# Nanobody variants against ribonuclease P protein

The target was the ribonuclease P protein component from the Microgenomates group.

Target sequence: MLPKKNRLTLKADFQTVLKQGKIQHAKYYAFSCVLTEAPEKKVGIIVSNKISKKAVERNKIRRAARAAAQEMLENLPNGILGVFLAKPQANLQTHGVLNKDAREVLKKVV

Starting nanobody, numbered sequentially rather than by an antibody scheme: EVQLVESGGGLVQAGGSLRLSCVASGITEPLYLMAWYRQPPGNERDWVATIQGDNISYADSVKGRFTVSRDNAKNTLYLQMNSLEPEDTATYYCWDGIRFIWGQGTLVTVSS

Computed backbone of the complex, before any changes:
Amino acid sequence: MLPKKNRLTLKADFQTVLKQGKIQHAKYYAFSCVLTEAPEKKVGIIVSNKISKKAVERNKIRRAARAAAQEMLENLPNGILGVFLAKPQANLQTHGVLNKDAREVLKKVV
Amino acid sequence: EVQLVESGGGLVQAGGSLRLSCVASGITEPLYLMAWYRQPPGNERDWVATIQGDNISYADSVKGRFTVSRDNAKNTLYLQMNSLEPEDTATYYCWDGIRFIWGQGTLVTVSS
């Protein structure tokens, strides 16, 4: 489970990463990130209600991305602030499929 | 309320070109993060290209043939599609990644 200290939570940080970041794409996720001079690594996940009206489904998509971030945390650059953006095709996919895709997109920034 | 409206779709012969437009209305800030997706008949919606600030990225299947551009004065995202193939037949959608909204799509049909 991704520790709270490694979670991006502030709305302003999400906006900075989305507006000023460099985005990478995989099949089910995109990941936008910036590098800061701070040592902390923080990752957030956005899953639009338009992908699914069911909170259970949206939480599955969030958990798969958070698991990928935790698994790869040591490999991410120091000072990374990043945001996963779930794609419509992520709907109804299994945790394993989603986790593999999230790891694929993170490999592009390590 | 912000809305995205795609236009420029139509029927074109293989080898031909089309230019799609996506006009954003109700915008008070620049178009920072925008993308094109496409949905071939009977298939899932696939990513085509993204523009984020000055960074542009393309799916491998369209690199060299498609070009994304943006006109912030007109709040418009463009997709120039050249060397079209029948496999490019799809409904093309504009997506705003800041506001998480989609357009209704414009149909492109490429005949041989």

All structures and binding effects described here were computed, not measured.

## 1. D54T

The first variant put threonine in place of the nanobody's Asp54, a CDR2 residue with no steady target contact. Predicted binding was essentially unchanged, and the starting design remained the current lead. Thr54 made no steady contact either, which probably explains why losing the negative charge mattered so little.

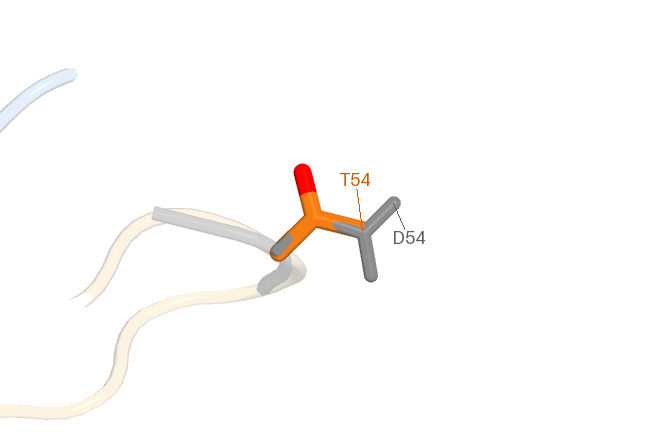
D54T, with no target residue near enough to draw; close-ups show the old side chain in gray, the new one in orange and target residues in blue. The close-ups each come from a single predicted structure, whose polar contacts are dashed; the text goes by what most predictions agree on, which may be fewer bonds.

## 2. N55E

Asn55 in CDR2, which only grazed the target's Gly21 and Lys22, became glutamate. The result was a far poorer predicted binder and was dropped. The variant could not be placed on the target with confidence. Such light contacts do not explain so large a loss, though the asparagine may have helped shape the CDR2 turn.

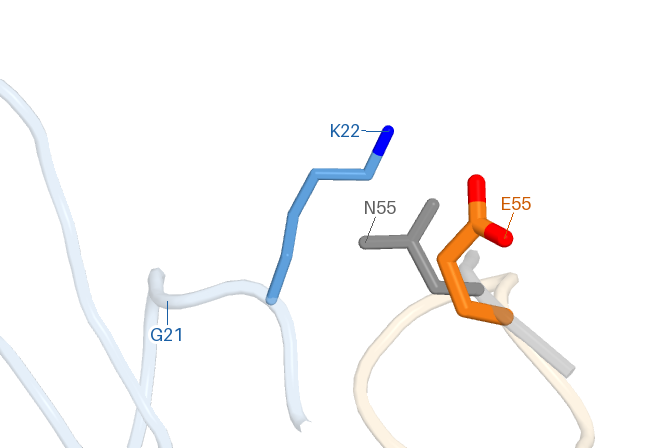
N55E beside the target's Gly21 and Lys22.

## 3. Y32K

This swap replaced Tyr32 in CDR1, which rested against the target's Lys19, with lysine. It made the nanobody a much poorer predicted binder and was not kept. No reliable binding arrangement emerged. An aromatic ring can lie along the hydrocarbon part of a lysine, and the swap plausibly traded that packing for repulsion between like charges.

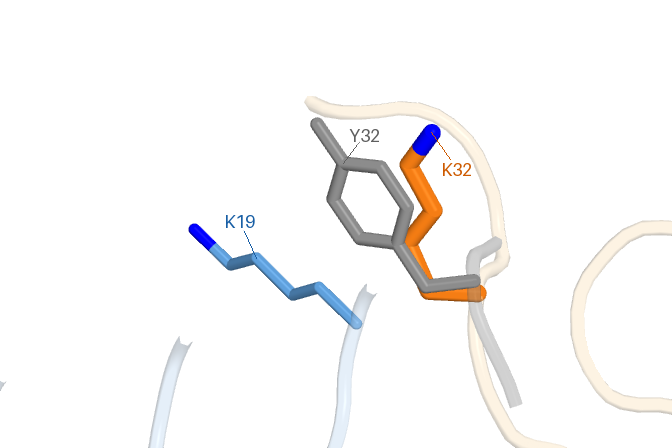
Y32K with the target's Lys19.

## 4. E29F

Glu29 in CDR1 formed a salt bridge with the target's Lys19 and was changed to phenylalanine. This variant was a far poorer predicted binder, so the glutamate stayed. Its position on the target was uncertain. Phenylalanine cannot pair with a positive charge, and the loss of the salt bridge was the likely cause.

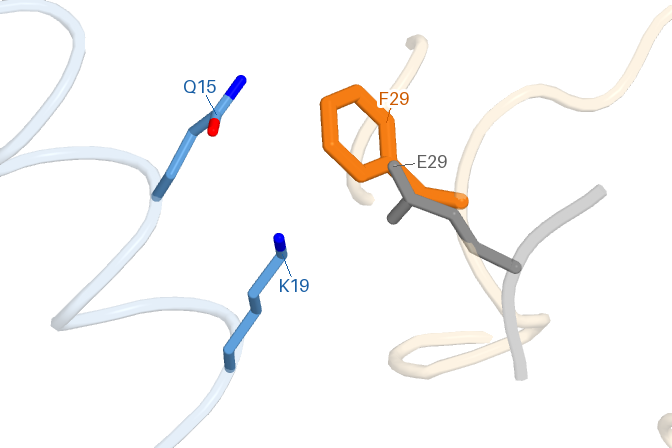
E29F near the target's Gln15 and Lys19.

## 5. F100Q

In CDR3, Phe100 packed against the target's Ile46 and Leu85 and had a backbone hydrogen bond to its Lys50. Glutamine was tried in its place. The variant was a better predicted binder and became the current lead.

Gln100 retained only the packing on Ile46, so the contacts do not account for the gain. Possibly a slimmer, flexible side chain fitted more easily than the ring while still being long enough to reach this strand residue.

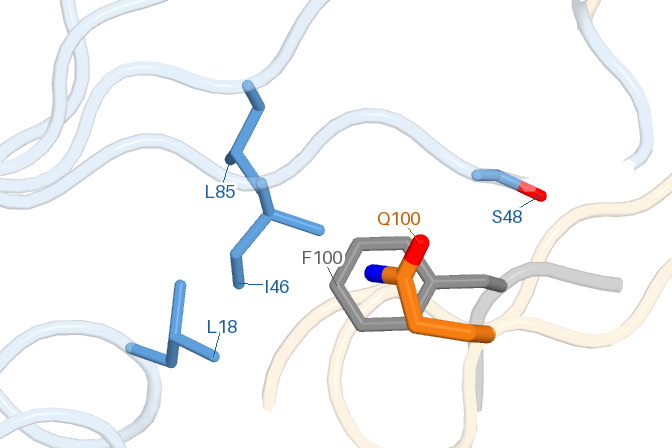
F100Q among the target's Leu18, Ile46, Ser48 and Leu85.

## 6. I98F

Ile98, also in CDR3, lay against Leu18 and Lys19 on a target helix and was swapped for phenylalanine. A better predicted binder resulted, and the current lead now carried F100Q and I98F.

Phe98 kept both contacts and extended to the target's Gln15, although the nanobody's Leu33 lost its packing on Leu18. Gln15, Leu18 and Lys19 lie along one face of the helix, and the broad, nonpolar ring probably covered that face more fully than isoleucine had.

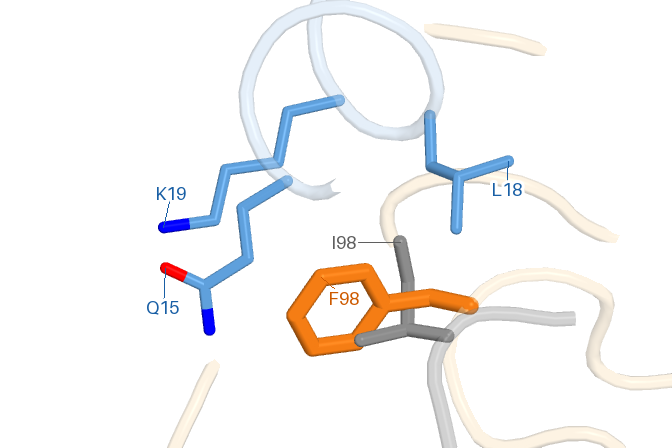
I98F with the target's Gln15, Leu18 and Lys19.

## 7. Q52T

Gln52 in CDR2 hydrogen-bonded to the target's backbone at Val17, Leu18 and Ile23, and also to its Ser32, while packing on Gly21 and Ile23. With threonine there, the nanobody was a poorer predicted binder, and the swap was rejected.

Thr52 only packed on Ile23. Elsewhere, the nanobody's Phe98 lost contact with Leu18 and its Trp47 gained contact with the target's Lys87. Threonine was probably too short to replace glutamine's amide, which can both donate and accept hydrogen bonds at a distance from its own backbone.

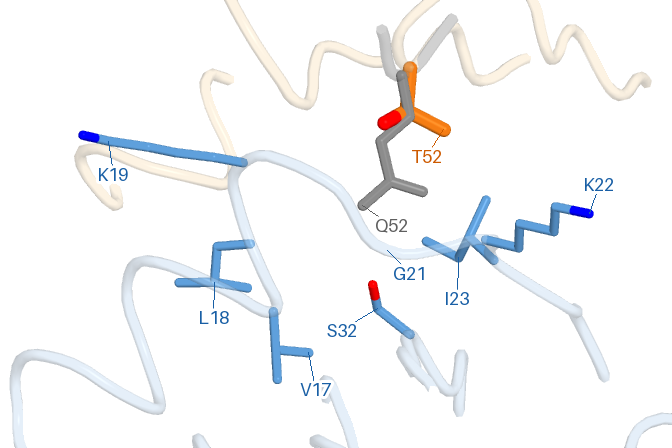
Q52T with target residues including Val17, Leu18, Gly21, Ile23 and Ser32.

## 8. F98Q

Glutamine replaced the nanobody's Phe98, which covered the target's Gln15, Leu18 and Lys19. The variant proved a much poorer predicted binder than the current lead, which kept its phenylalanine.

Gln98 packed only on Lys19, and the nanobody's Gln52 lost its hydrogen bond to the Val17 backbone. Together with the isoleucine result, this suggested that the position needed a nonpolar surface against Leu18 and benefited from a broad one.

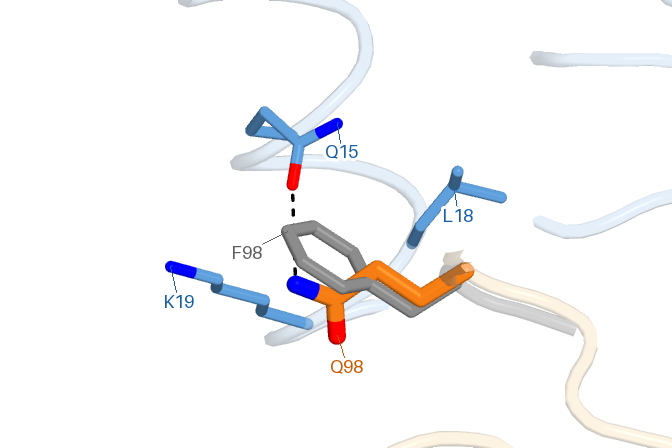
F98Q with the target's Gln15, Leu18 and Lys19.

## 9. Q100N

The nanobody's Gln100, in contact with the target's Ile46, was shortened by one methylene group to asparagine. This gave a far poorer predicted binder and was discarded.

Asn100 merely brushed the target's Ile46 and Ser48. Since the amide was retained, polarity alone could not explain glutamine's advantage. Length seemed to matter: both phenylalanine and glutamine had reached far enough to pack on Ile46.

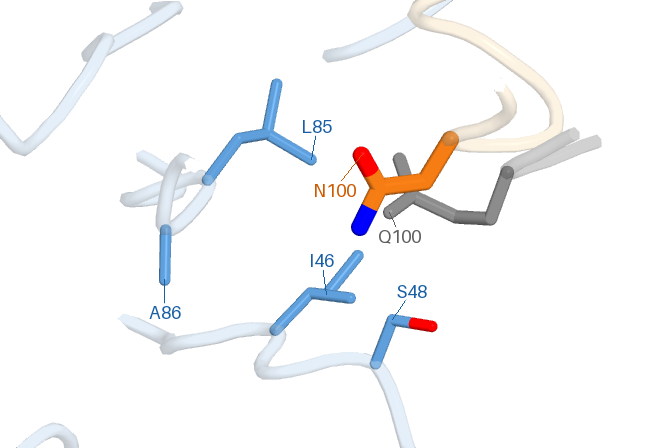
Q100N among the target's Ile46, Ser48, Leu85 and Ala86.

## 10. T50K

Thr50 in CDR2 packed on the target's Ile23 and hydrogen-bonded to its His25. The lysine variant was a far poorer predicted binder, and threonine was retained. No dependable model of the complex was obtained. A long, charged side chain may not have fitted where a small hydroxyl-bearing one had sat close against the target strand.

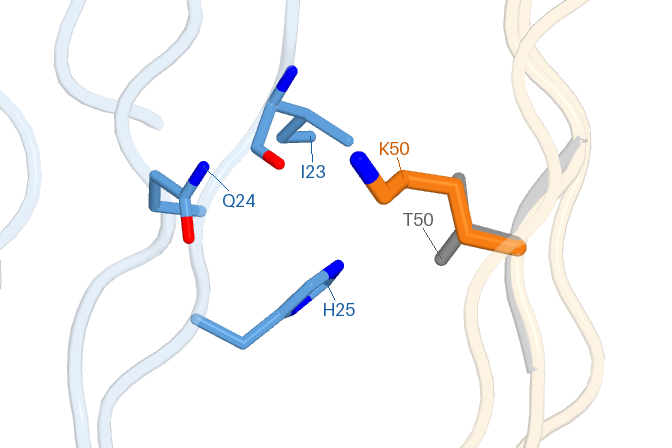
T50K laid onto the current lead's pose, with the target's Ile23, Gln24 and His25.

## 11. Q52L

Leucine was substituted for the nanobody's Gln52, which bonded to the target's Ser32 and to its backbone at Val17, Leu18 and Ile23, and packed on Gly21 and Ile23. The swap produced a much poorer predicted binder and was set aside.

The variant had no well-defined placement. Leucine is close to glutamine in size, but its side chain cannot form hydrogen bonds. Taken with threonine, it suggested that the site required both reach and a polar tip.

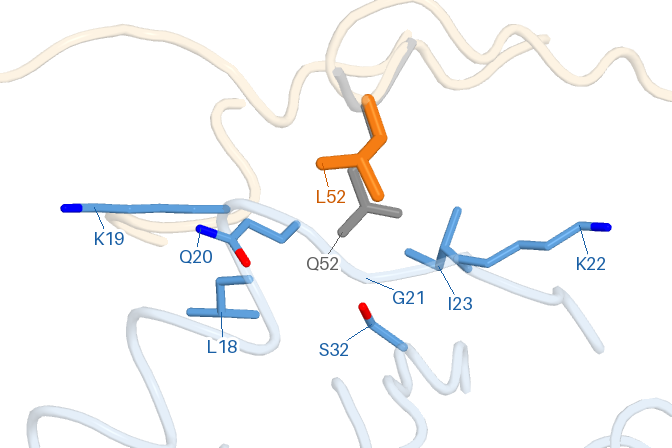
Q52L laid onto the current lead's pose, with target residues including Leu18, Gly21, Ile23 and Ser32.

## 12. Y32R

Here the nanobody's Tyr32, lying against the target's Lys19, became arginine. Compared with the current lead, this was a far poorer predicted binder, so tyrosine stayed. How it would sit on the target was unclear. Arginine offers a flat group for packing, but like lysine it probably suffered from bringing a positive charge next to Lys19.

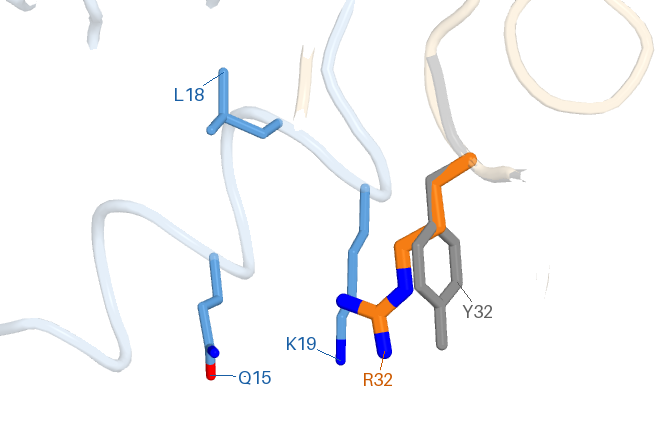
Y32R laid onto the current lead's pose, near the target's Gln15, Leu18 and Lys19.

## 13. L33Q

Leu33 in CDR1 packed against the target's Ile23 and was changed to glutamine. The nanobody became a much poorer predicted binder, and the swap went no further. No convincing complex was modelled. Leucine against isoleucine is a hydrophobic match, and burying a polar amide there was likely to be costly.

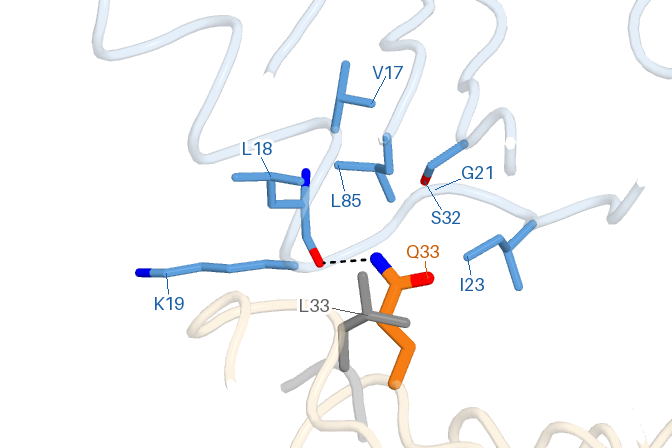
L33Q with target residues including Leu18, Ile23 and Leu85.

## 14. S57L

Ser57 in CDR2, which had no steady contact with the target, was swapped for leucine. This variant was a better predicted binder. It became the current lead, adding S57L to F100Q and I98F.

Leu57 packed on the target's Ile23, which the nanobody's Leu33 and Gln52 also touched. The larger, nonpolar side chain probably shielded more of that isoleucine from water, outweighing the loss of Gln52's hydrogen bond to the Val17 backbone.

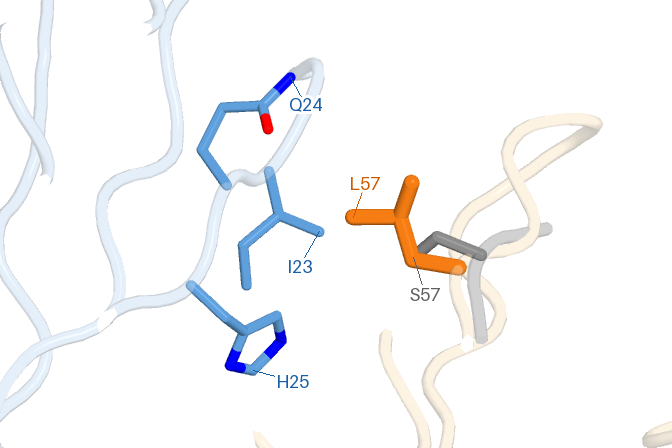
S57L beside the target's Ile23, Gln24 and His25.

## 15. Q52T

Threonine was tried at position 52 again, now alongside Leu57. In the current lead, Gln52 hydrogen-bonded to the target's Ser32 and to its backbone at Leu18, Gly21 and Ile23, and still packed on Gly21 and Ile23. The variant was a far poorer predicted binder and was rejected.

Thr52 only skimmed Leu18 and Gly21. The added leucine apparently could not make up for the missing hydrogen bonds.

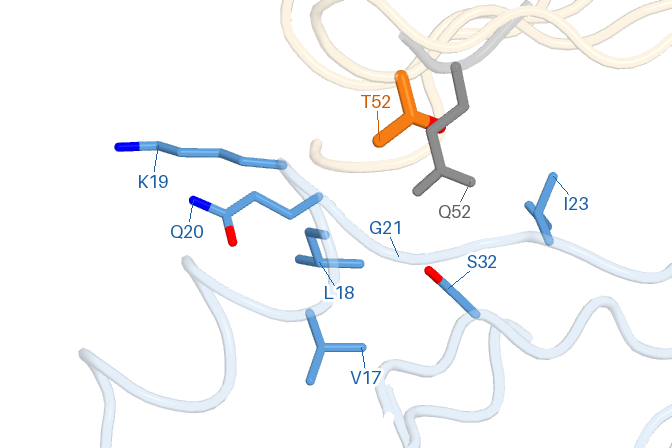
Q52T with target residues including Leu18, Gly21, Ile23 and Ser32.

## 16. D54T

The nanobody's Asp54, still without a steady target contact, was again replaced by threonine. The variant was neither a clearly better nor a clearly poorer predicted binder, and the current lead stood. Thr54 also stayed clear of the target, consistent with a position outside the interface.

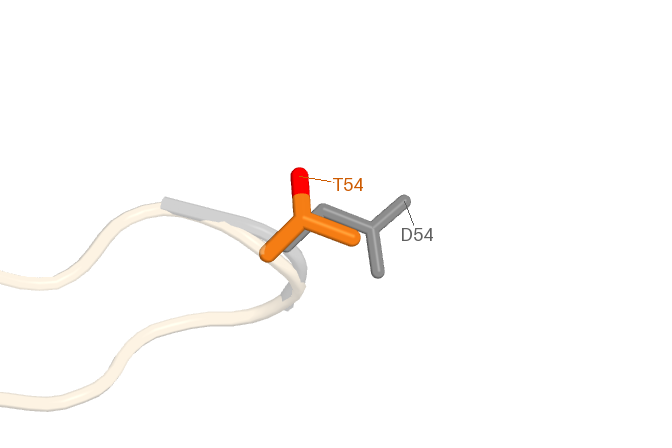
D54T, with no target residue close enough to be shown.

## 17. Y32K

Lysine was retested in place of the nanobody's Tyr32, which continued to pack on the target's Lys19. It yielded a much poorer predicted binder and was not adopted. Once more the placement was unreliable. Gains elsewhere did not seem to offset exchanging the ring for a positive charge beside Lys19.

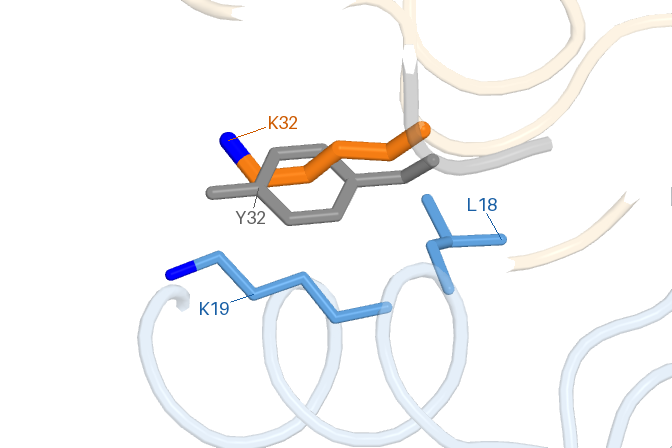
Y32K near the target's Leu18 and Lys19.

## 18. L33S

Serine took the place of the nanobody's Leu33, which rested on the target's Ile23. The outcome was a far poorer predicted binder, and leucine was kept.

Ser33 made only glancing contact with Leu18 and Ile23, and the nanobody's Gln52 lost both its packing on Gly21 and its hydrogen bond to Ser32. With both polar replacements faring badly, leucine appeared to supply necessary hydrophobic bulk, perhaps also holding Gln52 in position.

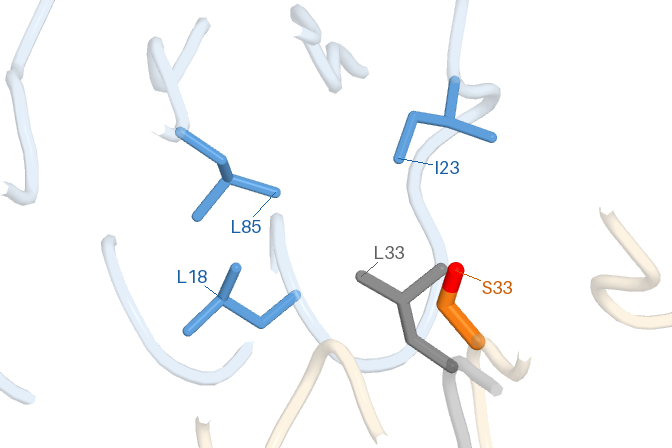
L33S among the target's Leu18, Ile23 and Leu85.

## 19. I101E

Ile101 in CDR3 lightly touched the target's Lys50 and was changed to glutamate. The variant was about as good a predicted binder as the current lead and did not replace it.

Glu101 formed a salt bridge with Lys50, and the nanobody's Gln100 gained a backbone hydrogen bond to the same residue. These contacts brought no clear benefit, possibly because an exposed charge pair does little more than replace interactions with water.

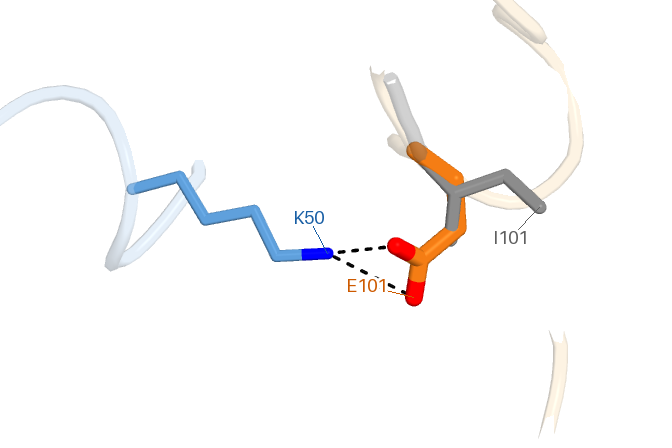
I101E with the target's Lys50.

## The best design and what the target wants

The best design was variant 14, carrying S57L, I98F and F100Q. It was a far better predicted binder than the starting nanobody, and its interface was modelled with confidence.

Final sequence: EVQLVESGGGLVQAGGSLRLSCVASGITEPLYLMAWYRQPPGNERDWVATIQGDNILYADSVKGRFTVSRDNAKNTLYLQMNSLEPEDTATYYCWDGFRQIWGQGTLVTVSS

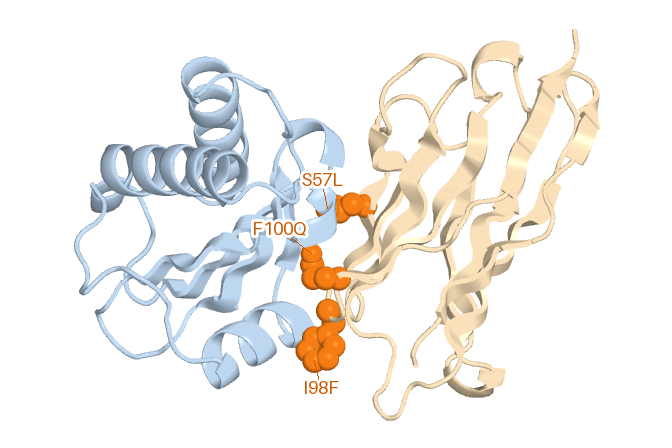
The final complex, with the target in pale blue, the nanobody in pale orange and the side chains that differ from the start as orange spheres.

The predictions favored nonpolar cover on two patches of the target: the helix face of Gln15, Leu18 and Lys19, and the strand residue Ile23. The nanobody's Phe98 served the first, and its Leu33 and Leu57 the second. Around the target's Lys19, they also favored an acidic partner at nanobody position 29 and a tyrosine ring at 32.

Polar positions needed the right dimensions. The predictions favored the long amide of Gln52 for bonding to the target's backbone and Ser32, and the compact Thr50 for bonding to its His25. At position 100, against the target's Ile46, glutamine was preferred to both phenylalanine and asparagine. The nanobody's Glu44, Arg45, Asp46, Trp47, Trp95 and Trp102 added contacts with the target's His25, Leu85, Pro88 and Gln89, but were never varied.

The predictions argued against positive charges at nanobody positions 32 and 50, polar side chains at 33 and 98, a short or nonpolar residue at 52, and loss of the charge at 29. Glutamate at 55 was also disfavored, for unclear reasons. Threonine at 54 and glutamate at 101 were tolerated, with no clear gain in predicted binding.